# Shaping a minibinder against a YCII-related protein

The target is a YCII-related domain-containing protein from Pseudomonadota, and the starting design is a minibinder of 94 residues. Every structure and every shift in binding described here is computed, not measured.

Target sequence: MKYLILIYGAESDWADLSPERAAEIMGAYGAYTEKLQAAGVFVAGDELDAVATAKSVRGVGGTQVVDGPFVDTKESLGGYYLIECATEAEALNWAKQAPTMLHGGGVELRPVMVR

Starting design: EREYFIRKAEDLLREFRREARDLRKKIRDEKQRRALRVAYDVARKQVRGAIRRLESSDDSDRVSARQARFVLRRARRMFRFLIRIFLRRLRRDQ

Here is the predicted structure of the unmutated complex.
């Protein structure tokens, strides 16, 4: 089954990052991606642009375009992984290993519907 | 092919090196110069590590090539993010 690991954080925490801290975070996510690949569960993953670049489309027929994210919160979606593994317990274990402790926020694990 | 993605990775490493060199010319603070060197080394290790992992995999040539492209794209984005942070720091310190 496939699962999304949705990475959330406050963009204000990113605004004051030192170069040293940013390099540490980059290294941690690199190592995390390598673990996913070595275990054979990595499907895709990417970093999203700033939340201010988001557009939300609403209304019947998609007639309303609103600047910003669909849900306006302090912690916004900043990136994602798509993984494939045998059980939800296994997927949850991977979600717990995401290095969000280095920048705060957290992750949401969401199963992808199988048809 | 592994040769194709290795060439792409080498191009990316040359890009990282060029950008780090150009930015280092603008940094006067020795502590910040050291931090840039560390950031460059982290980015380089990620690209080289992904290539080595792919090269040692016996069973996953097509999957490995796709995954290598994702890793290379991500490494480029992360490195450019670091460069933007350094540039922002330089403007503040001016």
């Amino acid at each position: 089954m496939k699962y999304l690991i949705l990475i959330y954080g406050a963009e204000s925490d990113w605004a004051d990052l030192s170069p040293e801290r940013a390099a540490e975070i980059m290294g941690a996510y690199g190592a995390y991606t390598e673990k996913l690949q070595a275990a054979g569960v990595f499907v895709a993953g990417d970093e999203l642009d700033a939340v201010a670049t988001a557009k939300s489309v609403r209304g019947v027929g998609g007639t309303q375009v609103v600047d910003g994210p669909f849900v306006d919160t302090k912690e916004s979606l900043g990136g994602y992984y798509l993984i494939e593994c045998a059980t939800e317990a296994e997927a949850l274990n991977w979600a717990k290993q995401a290095p969000t402790m280095l920048h705060g926020g957290g992750v949401e694990l969401r199963p992808v519907m199988v048809r | 092919e592994r040769e194709y993605f290795i060439r792409k990775a080498e191009d990316l490493l040359r890009e990282f090196r060029r950008e780090a060199r150009d930015l280092r010319k603008k940094i006067r603070d020795e502590k910040q110069r050291r931090a840039l060197r560390v950031a460059y080394d982290v980015a380089r290790k990620q690209v080289r590590g992904a290539i080595r992992r792919l090269e040692s995999s016996d069973d996953s040539d097509r999957v490995s090539a796709r995954q290598a492209r994702f890793v290379l794209r991500r490494a480029r984005r992360m490195f450019r993010f670091l460069i933007r942070i350094f540039l922002r720091r330089l403007r503040r310190d001016q």

Target residues are always labeled as such; all others belong to the binder. The binder lies against the target mainly through helix 3. Toward one end, Q67 meets target F42, F70 meets target A44, R74 hydrogen-bonds to target Y81, and R77 forms a salt bridge with target D46. Farther along, M78, F81, L82, I85, F86 and R89 cover a nonpolar patch made of target W14, L17, P19, A22, A23 and M26, while R92 pairs with target D16. Helix 2 adds A35 against target E20 and V42 against target M26 and G27.

Each candidate is made from the current lead and compared with it, beginning with this design.

## 1. F79S

F79, on helix 3, only grazes target M26. With serine here, the design is less likely to bind, by the model. No reliable bound arrangement emerges, so the cause is uncertain, though the ring may help hold the binder's own helices together.

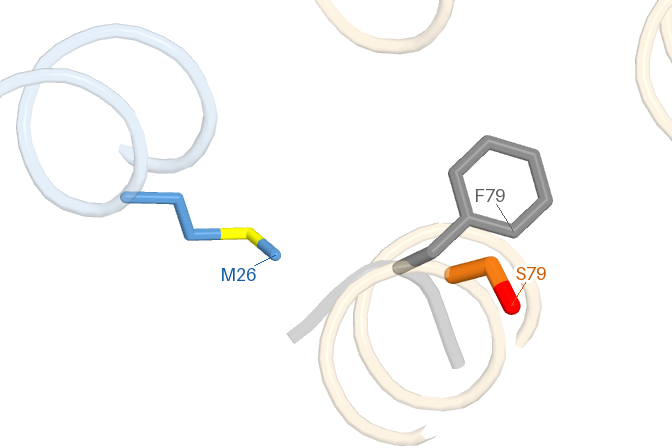
F79S beside target M26, with the old side chain in gray, the new one in orange and the target's residues in blue. In every panel, a dashed line is a polar contact in that particular model; the text goes by what most predictions agree on, which may be fewer bonds.

## 2. V42I/Q46R

On helix 2, V42 rests against target M26 and G27, and Q46 brushes target M26, G30 and E34. The pair underperforms in silico and cannot be placed on the target with confidence. Both changes add bulk and one adds charge, but their effects cannot be separated.

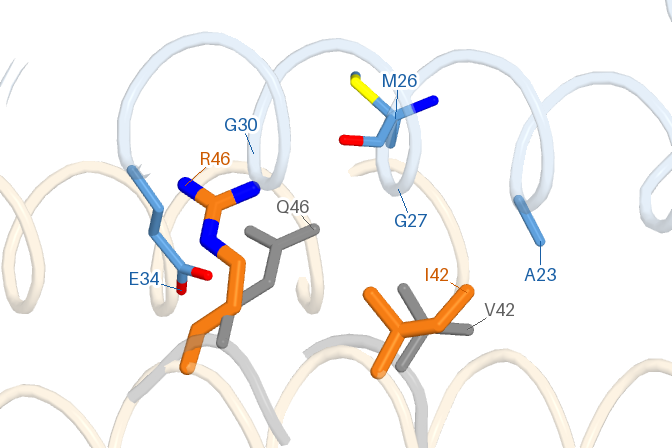
V42I and Q46R with target A23, M26, G27, G30 and E34.

## 3. A43I

The methyl group of A43, on helix 2, just reaches target M26. Isoleucine leaves the design about as likely to bind, by the model, and is not kept. Its binding geometry is uncertain, so no new contact can be assigned to the larger side chain.

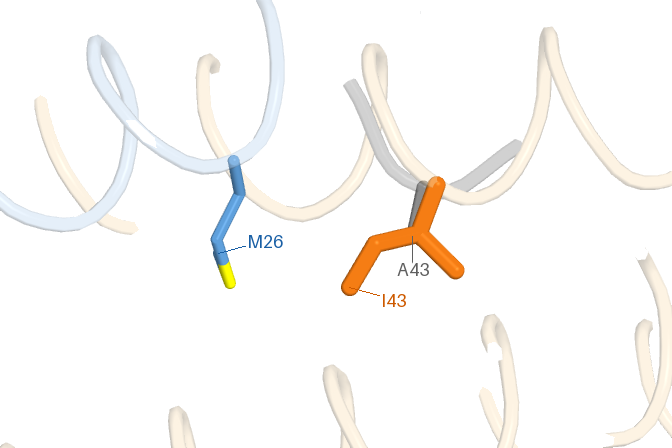
A43I with target M26.

## 4. A35H/Q67A

A35 lies against target E20, while Q67 touches target F42 and hydrogen-bonds to its backbone. The calculation disfavors this candidate and gives no dependable complex. Alanine cannot make the side-chain hydrogen bond, and histidine needs more room than alanine; either could be responsible.

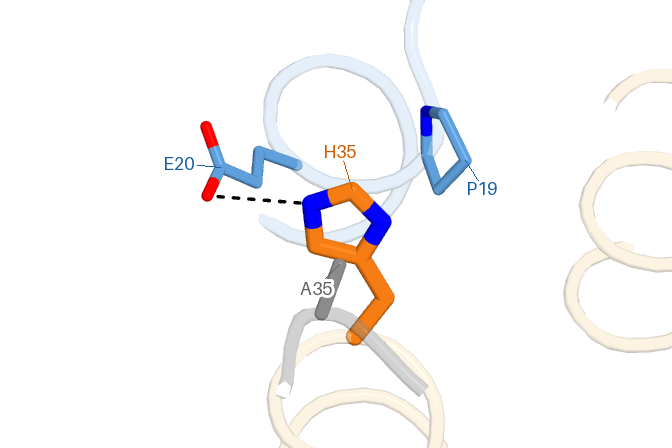
A35H with target P19 and E20.

## 5. R74Q

R74, in the middle of helix 3, leans on and hydrogen-bonds to Y81 in a strand of the target. Glutamine outperforms it in silico by a wide margin, and this candidate becomes the current lead.

Q74 hydrogen-bonds to both target T33 and Y81, linking a helix and a strand. One turn away, F70 leaves target A44 and settles against target T33, G45 and Y81, although Q67 loses its bond to the backbone of target F42. The shorter, neutral amide probably fits this junction better and lets the neighboring ring seat itself.

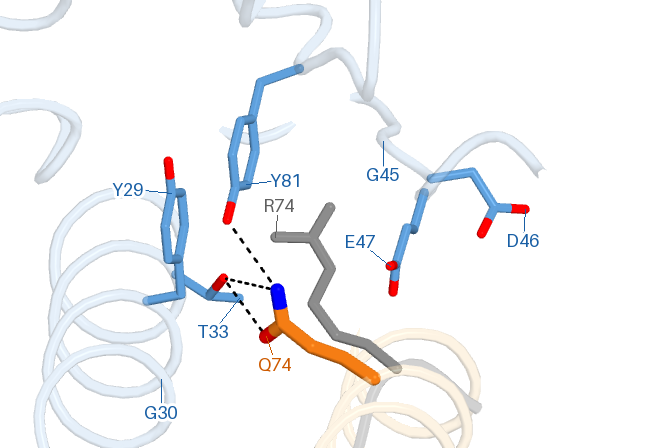
R74Q with target Y29, G30, T33, G45, D46, E47 and Y81.

## 6. A39P/A43L

Both alanines sit on helix 2 in faint contact with target M26, and A39 also skims target A23. The design becomes far less likely to bind, by the model, with no trustworthy placement. Proline lacks the backbone NH that a helix uses for hydrogen bonding and may distort helix 2, but the leucine could also account for the loss.

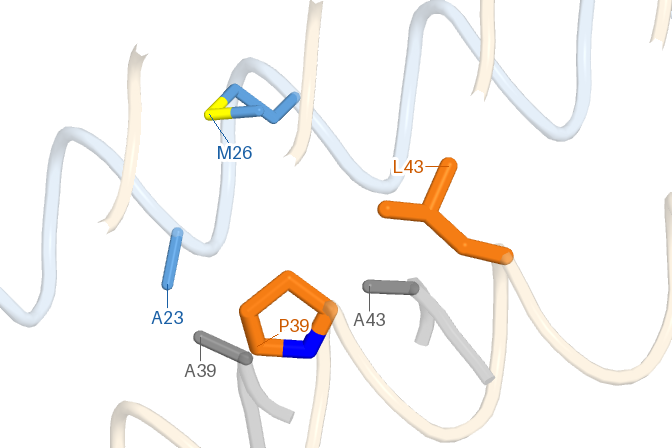
A39P and A43L with target A23 and M26.

## 7. A43F

Here an aromatic ring replaces A43 at the fringe of target M26. The calculation is essentially indifferent, and the current lead stands.

F43 does lie against target M26. Q32 gains contact with target E20, A39 with target A23, and Q67 with the backbone of target F42. However, V42 loses target M26, Q67 no longer rests against target Q37, and F70 loses target T33. The gains and losses appear to cancel.

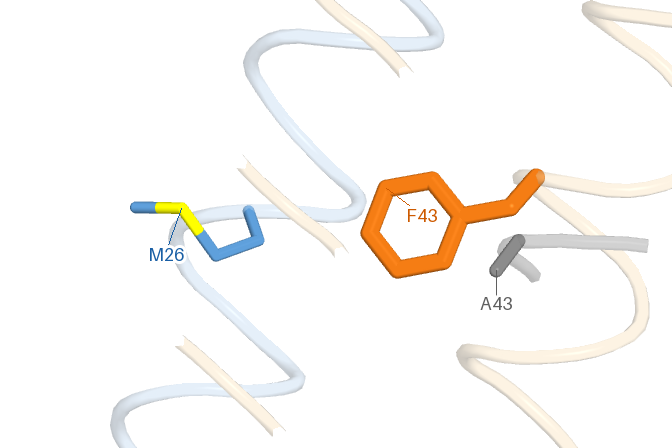
A43F with target M26.

## 8. R53F/F79L

R53, on helix 2, lies along target Q37 and hydrogen-bonds to it; F79 has only marginal contact with target M26. This candidate is strongly disfavored by the calculation, which finds no convincing way to seat it. The loss of a polar partner for target Q37 may matter, as may altered packing around position 79.

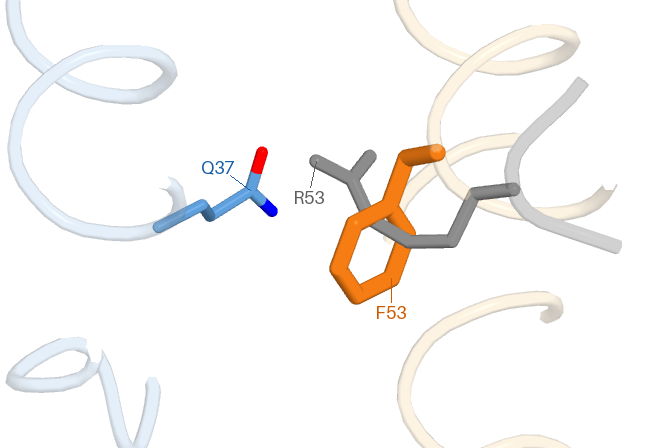
R53F with target Q37.

## 9. R53H

This time R53, the partner of target Q37, changes alone. Histidine underperforms badly in silico, and the bound arrangement is unresolved. A change at position 53 is therefore enough to damage the current lead. One possible reading is that a rigid ring fits poorly where a flexible chain lay.

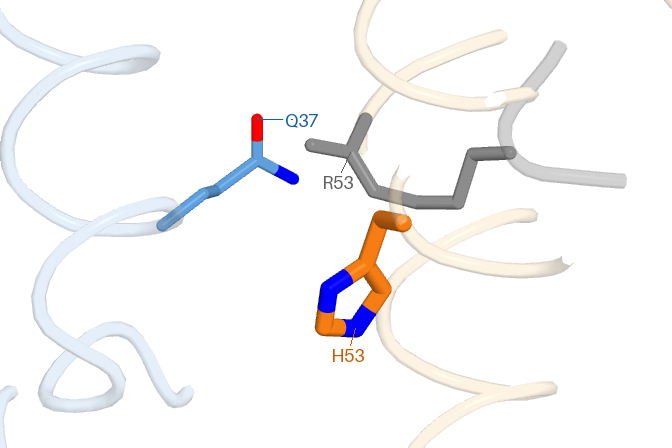
R53H with target Q37.

## 10. F70N

The ring of F70 sits among target T33, F42, G45 and Y81. Asparagine makes the design less likely to bind, by the model.

N70 only skims target F42, A44 and G45. Q67 regains its bond to the backbone of target F42, but Q74 loses its bond to target Y81, and the close contacts of V42 with target M26 and Q67 with target Q37 lapse. Glycine leaves room on a surface for a broad ring, and a small polar amide probably cannot fill that space over target G45.

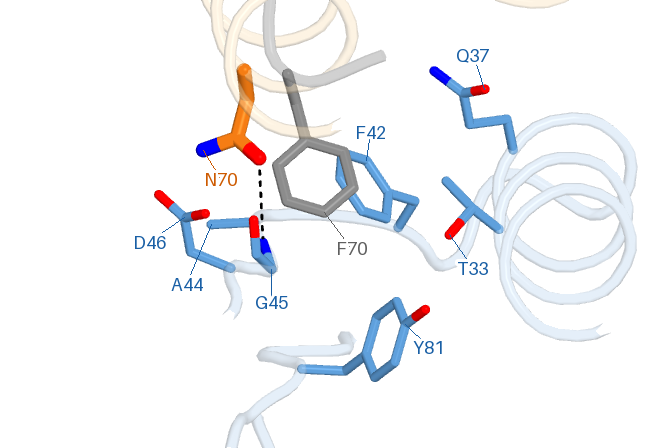
F70N with target T33, Q37, F42, A44, G45, D46 and Y81.

## 11. A43L/F81M

A43 is at the edge of target M26, while F81 rests against target W14 and L17. Together the changes are heavily disfavored by the calculation, and no reliable complex results. Methionine may cover the tryptophan less well than a flat ring does, but this pair cannot show whether F81M is harmful by itself.

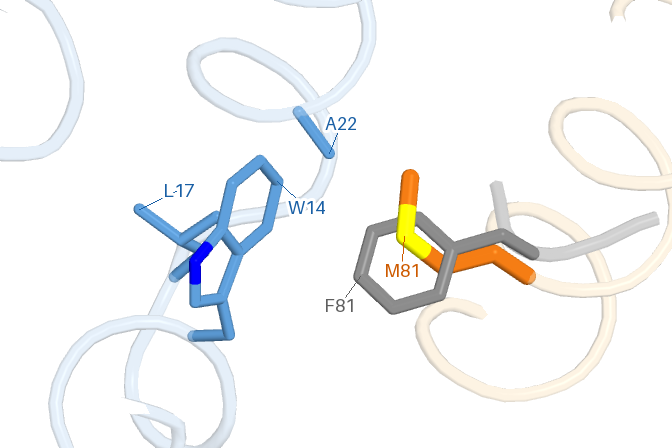
F81M with target W14, L17 and A22.

## 12. A43L

Leucine now replaces A43, beside target M26, with no accompanying change. The candidate greatly underperforms the current lead in silico.

L43 contacts target M26 and A39 gains target A23, but V42 loses target M26 and Q74 loses its bond to target Y81. Size alone is no explanation, since phenylalanine is tolerated, as is isoleucine in the starting design. Leucine's particular shape may shift the binder enough to disturb Q74. It could also explain much of the loss in candidates 6 and 11.

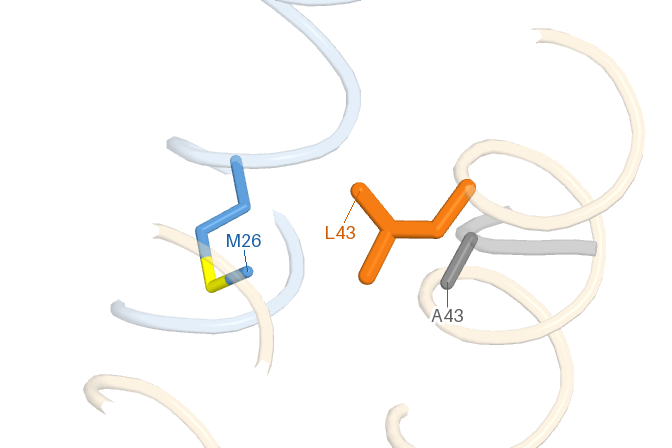
A43L with target M26.

## 13. F86Y/R92A

Near the end of helix 3, F86 presses against target P19, and R92 now makes only glancing contact with target A15. By the model, this candidate is much less likely to bind, and its position on the target is uncertain. A hydroxyl beside a nonpolar patch might be costly, as might the missing positive charge, but neither is isolated.

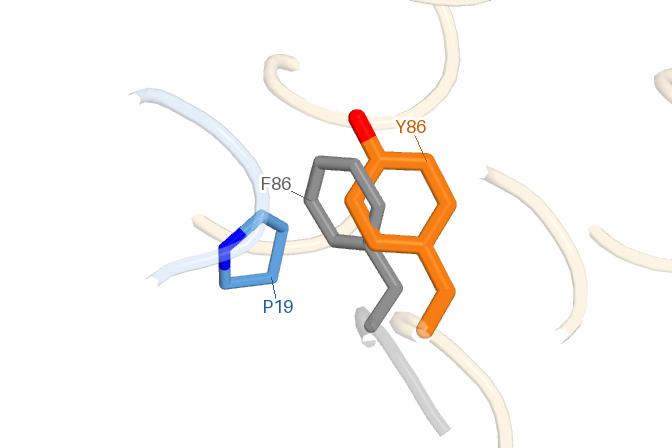
F86Y with target P19.

## 14. R89W

The long side chain of R89 lies across target P19. The calculation strongly disfavors tryptophan in its place.

W89 nevertheless touches target L17, S18 and P19 and hydrogen-bonds to the backbone of target L17. V42 loses target M26, but that also happens with the tolerated A43F. The contacts do not explain this result, a reminder that a busier interface need not mean better predicted binding.

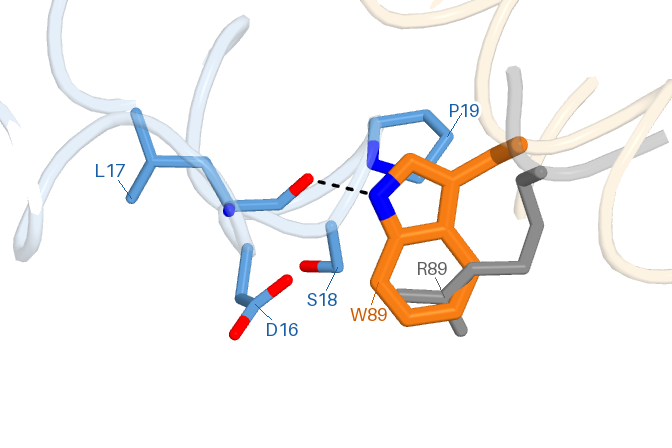
R89W with target D16, L17, S18 and P19.

## 15. Q67N/V71T

Q67 touches target Q37 and F42 and has a backbone hydrogen bond with the former; V71, one turn along, brushes target T33 and Q37. The pair is favored by the calculation, and both changes join R74Q in the current lead.

N67 keeps the interactions with target Q37 but releases target F42, whose backbone now hydrogen-bonds to R66. T71, shaped like valine but carrying a hydroxyl, adds a hydrogen bond to target Q37. The gain plausibly comes from better pairing of polar groups, though this candidate cannot divide the credit.

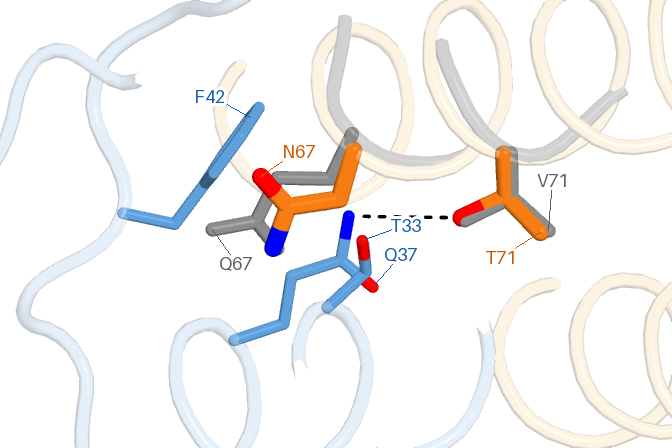
Q67N and V71T with target T33, Q37 and F42.

## 16. M78F

M78 sits against M26 and Y29 on a helix of the target. With phenylalanine, the design is more likely to bind, by the model, and the change is carried forward.

F78 keeps both partners. Elsewhere, Q46 gains contact with target G30, R53 with target E34, and R73 hydrogen-bonds to the backbone of target G45. A rigid ring probably suits this methionine and tyrosine surface, and it has less flexibility to give up than the side chain it replaces.

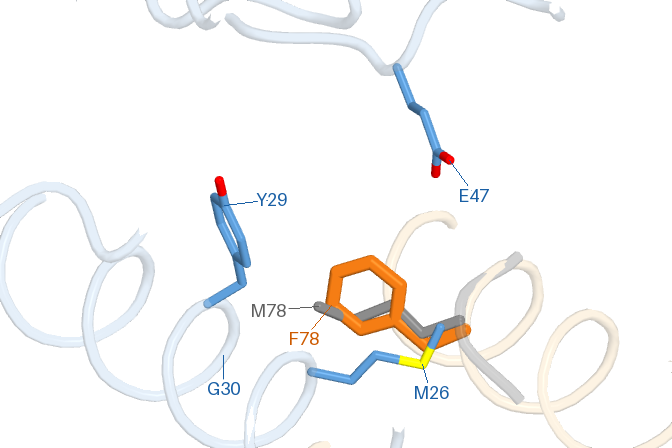
M78F with target M26, Y29, G30 and E47.

## 17. A39I/R53A

In the current lead, A39 just reaches target A23, and R53 lies against target E34 in a salt bridge. This candidate outperforms in silico, so both changes are kept.

I39 only grazes target P19, A53 has no stable partner, and Q46 loses target G30. Meanwhile V42 gains target A23, and R89 forms a salt bridge with target E20. A small repositioning of the binder may be responsible, but neither change can be credited alone. Arginine is evidently dispensable at 53 in this setting, so the earlier losses there may reflect the rings introduced or the different background.

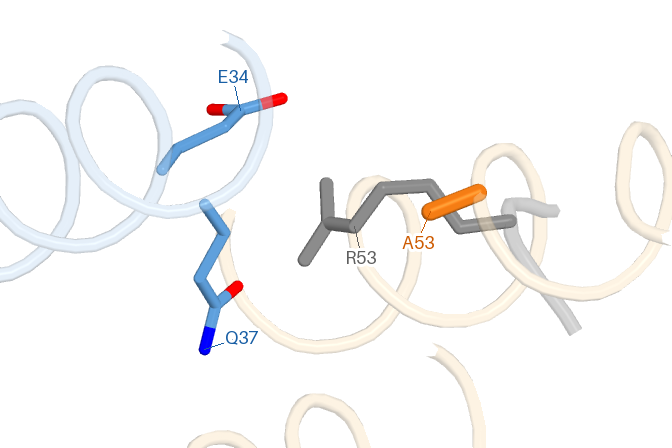
R53A with target E34 and Q37.

## 18. N67Q

N67 rests against target Q37, with which it has a backbone hydrogen bond. Restoring the original glutamine makes the design far less likely to bind, by the model.

Q67 keeps target Q37 and reaches target F42 again. However, R66 loses both its bond to the backbone of target F42 and its contact with target V43, and F70 loses target Y81. One extra methylene seems to displace useful neighbors. This single change shows that asparagine matters in the current lead.

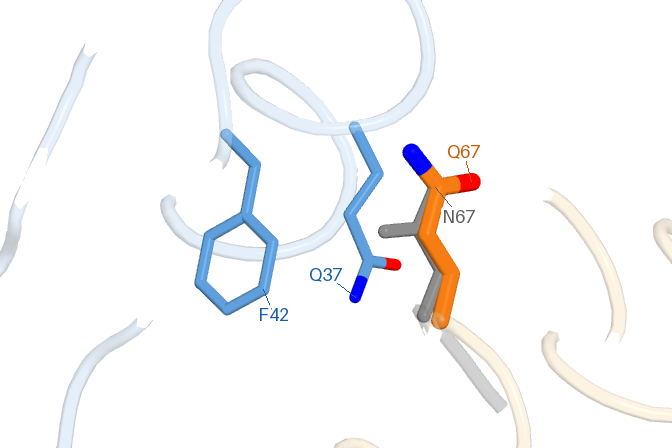
N67Q with target Q37 and F42.

## 19. F86L

F86 covers part of target P19. Leucine performs about equally in silico, and the current lead keeps phenylalanine. L86 contacts the same proline, suggesting that this position needs a nonpolar surface but not necessarily an aromatic one.

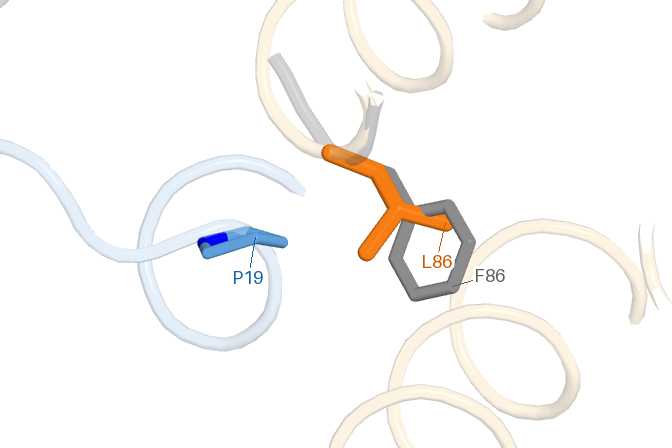
F86L with target P19.

## The resulting design

The best design overall is candidate 17, which carries A39I/R53A/Q67N/V71T/R74Q/M78F. The calculation strongly favors it over the start, and its interface is predicted with confidence.

Final design: EREYFIRKAEDLLREFRREARDLRKKIRDEKQRRALRVIYDVARKQVRGAIRALESSDDSDRVSARNARFTLRQARRFFRFLIRIFLRRLRRDQ

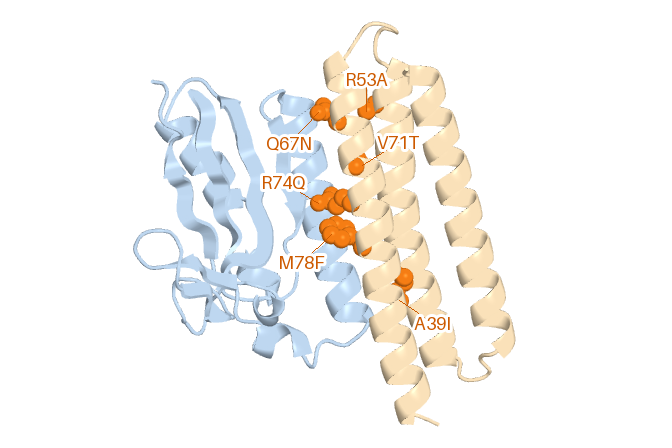
The whole final complex, with the target in pale blue, the binder in pale orange and the side chains that differ from the start as orange spheres.

## What this target wants from a binder

The predictions favor an interface carried by helix 3, with compact polar side chains toward one end. Glutamine at 74 brings the largest gain and, in the final complex, hydrogen-bonds to target T33. Asparagine at 67 and threonine at 71 engage target Q37, apparently leaving R66 room to reach the backbone of target F42. Among them, position 70 does better with phenylalanine than with a small amide over target T33, F42, G45 and Y81.

Farther along, the predictions favor nonpolar coverage: F78 on target M26 and Y29, F81 on target W14 and M26, L82 on target A22, A23 and M26, and I85 and F86 on target P19. Leucine serves about as well at 86. Arginines meet the acidic residues, R73 and R77 pairing with target D46 and R89 with target E20. Several of these roles rest on modelled contacts alone, without a change that tests them.

Helix 2 contributes less, and extra bulk at 43 brings no predicted benefit. The single changes to avoid are leucine at 43, histidine at 53, a return to glutamine at 67, asparagine at 70, serine at 79 and tryptophan at 89. Any new contact should be weighed against what it disturbs, especially around F70 and Q74.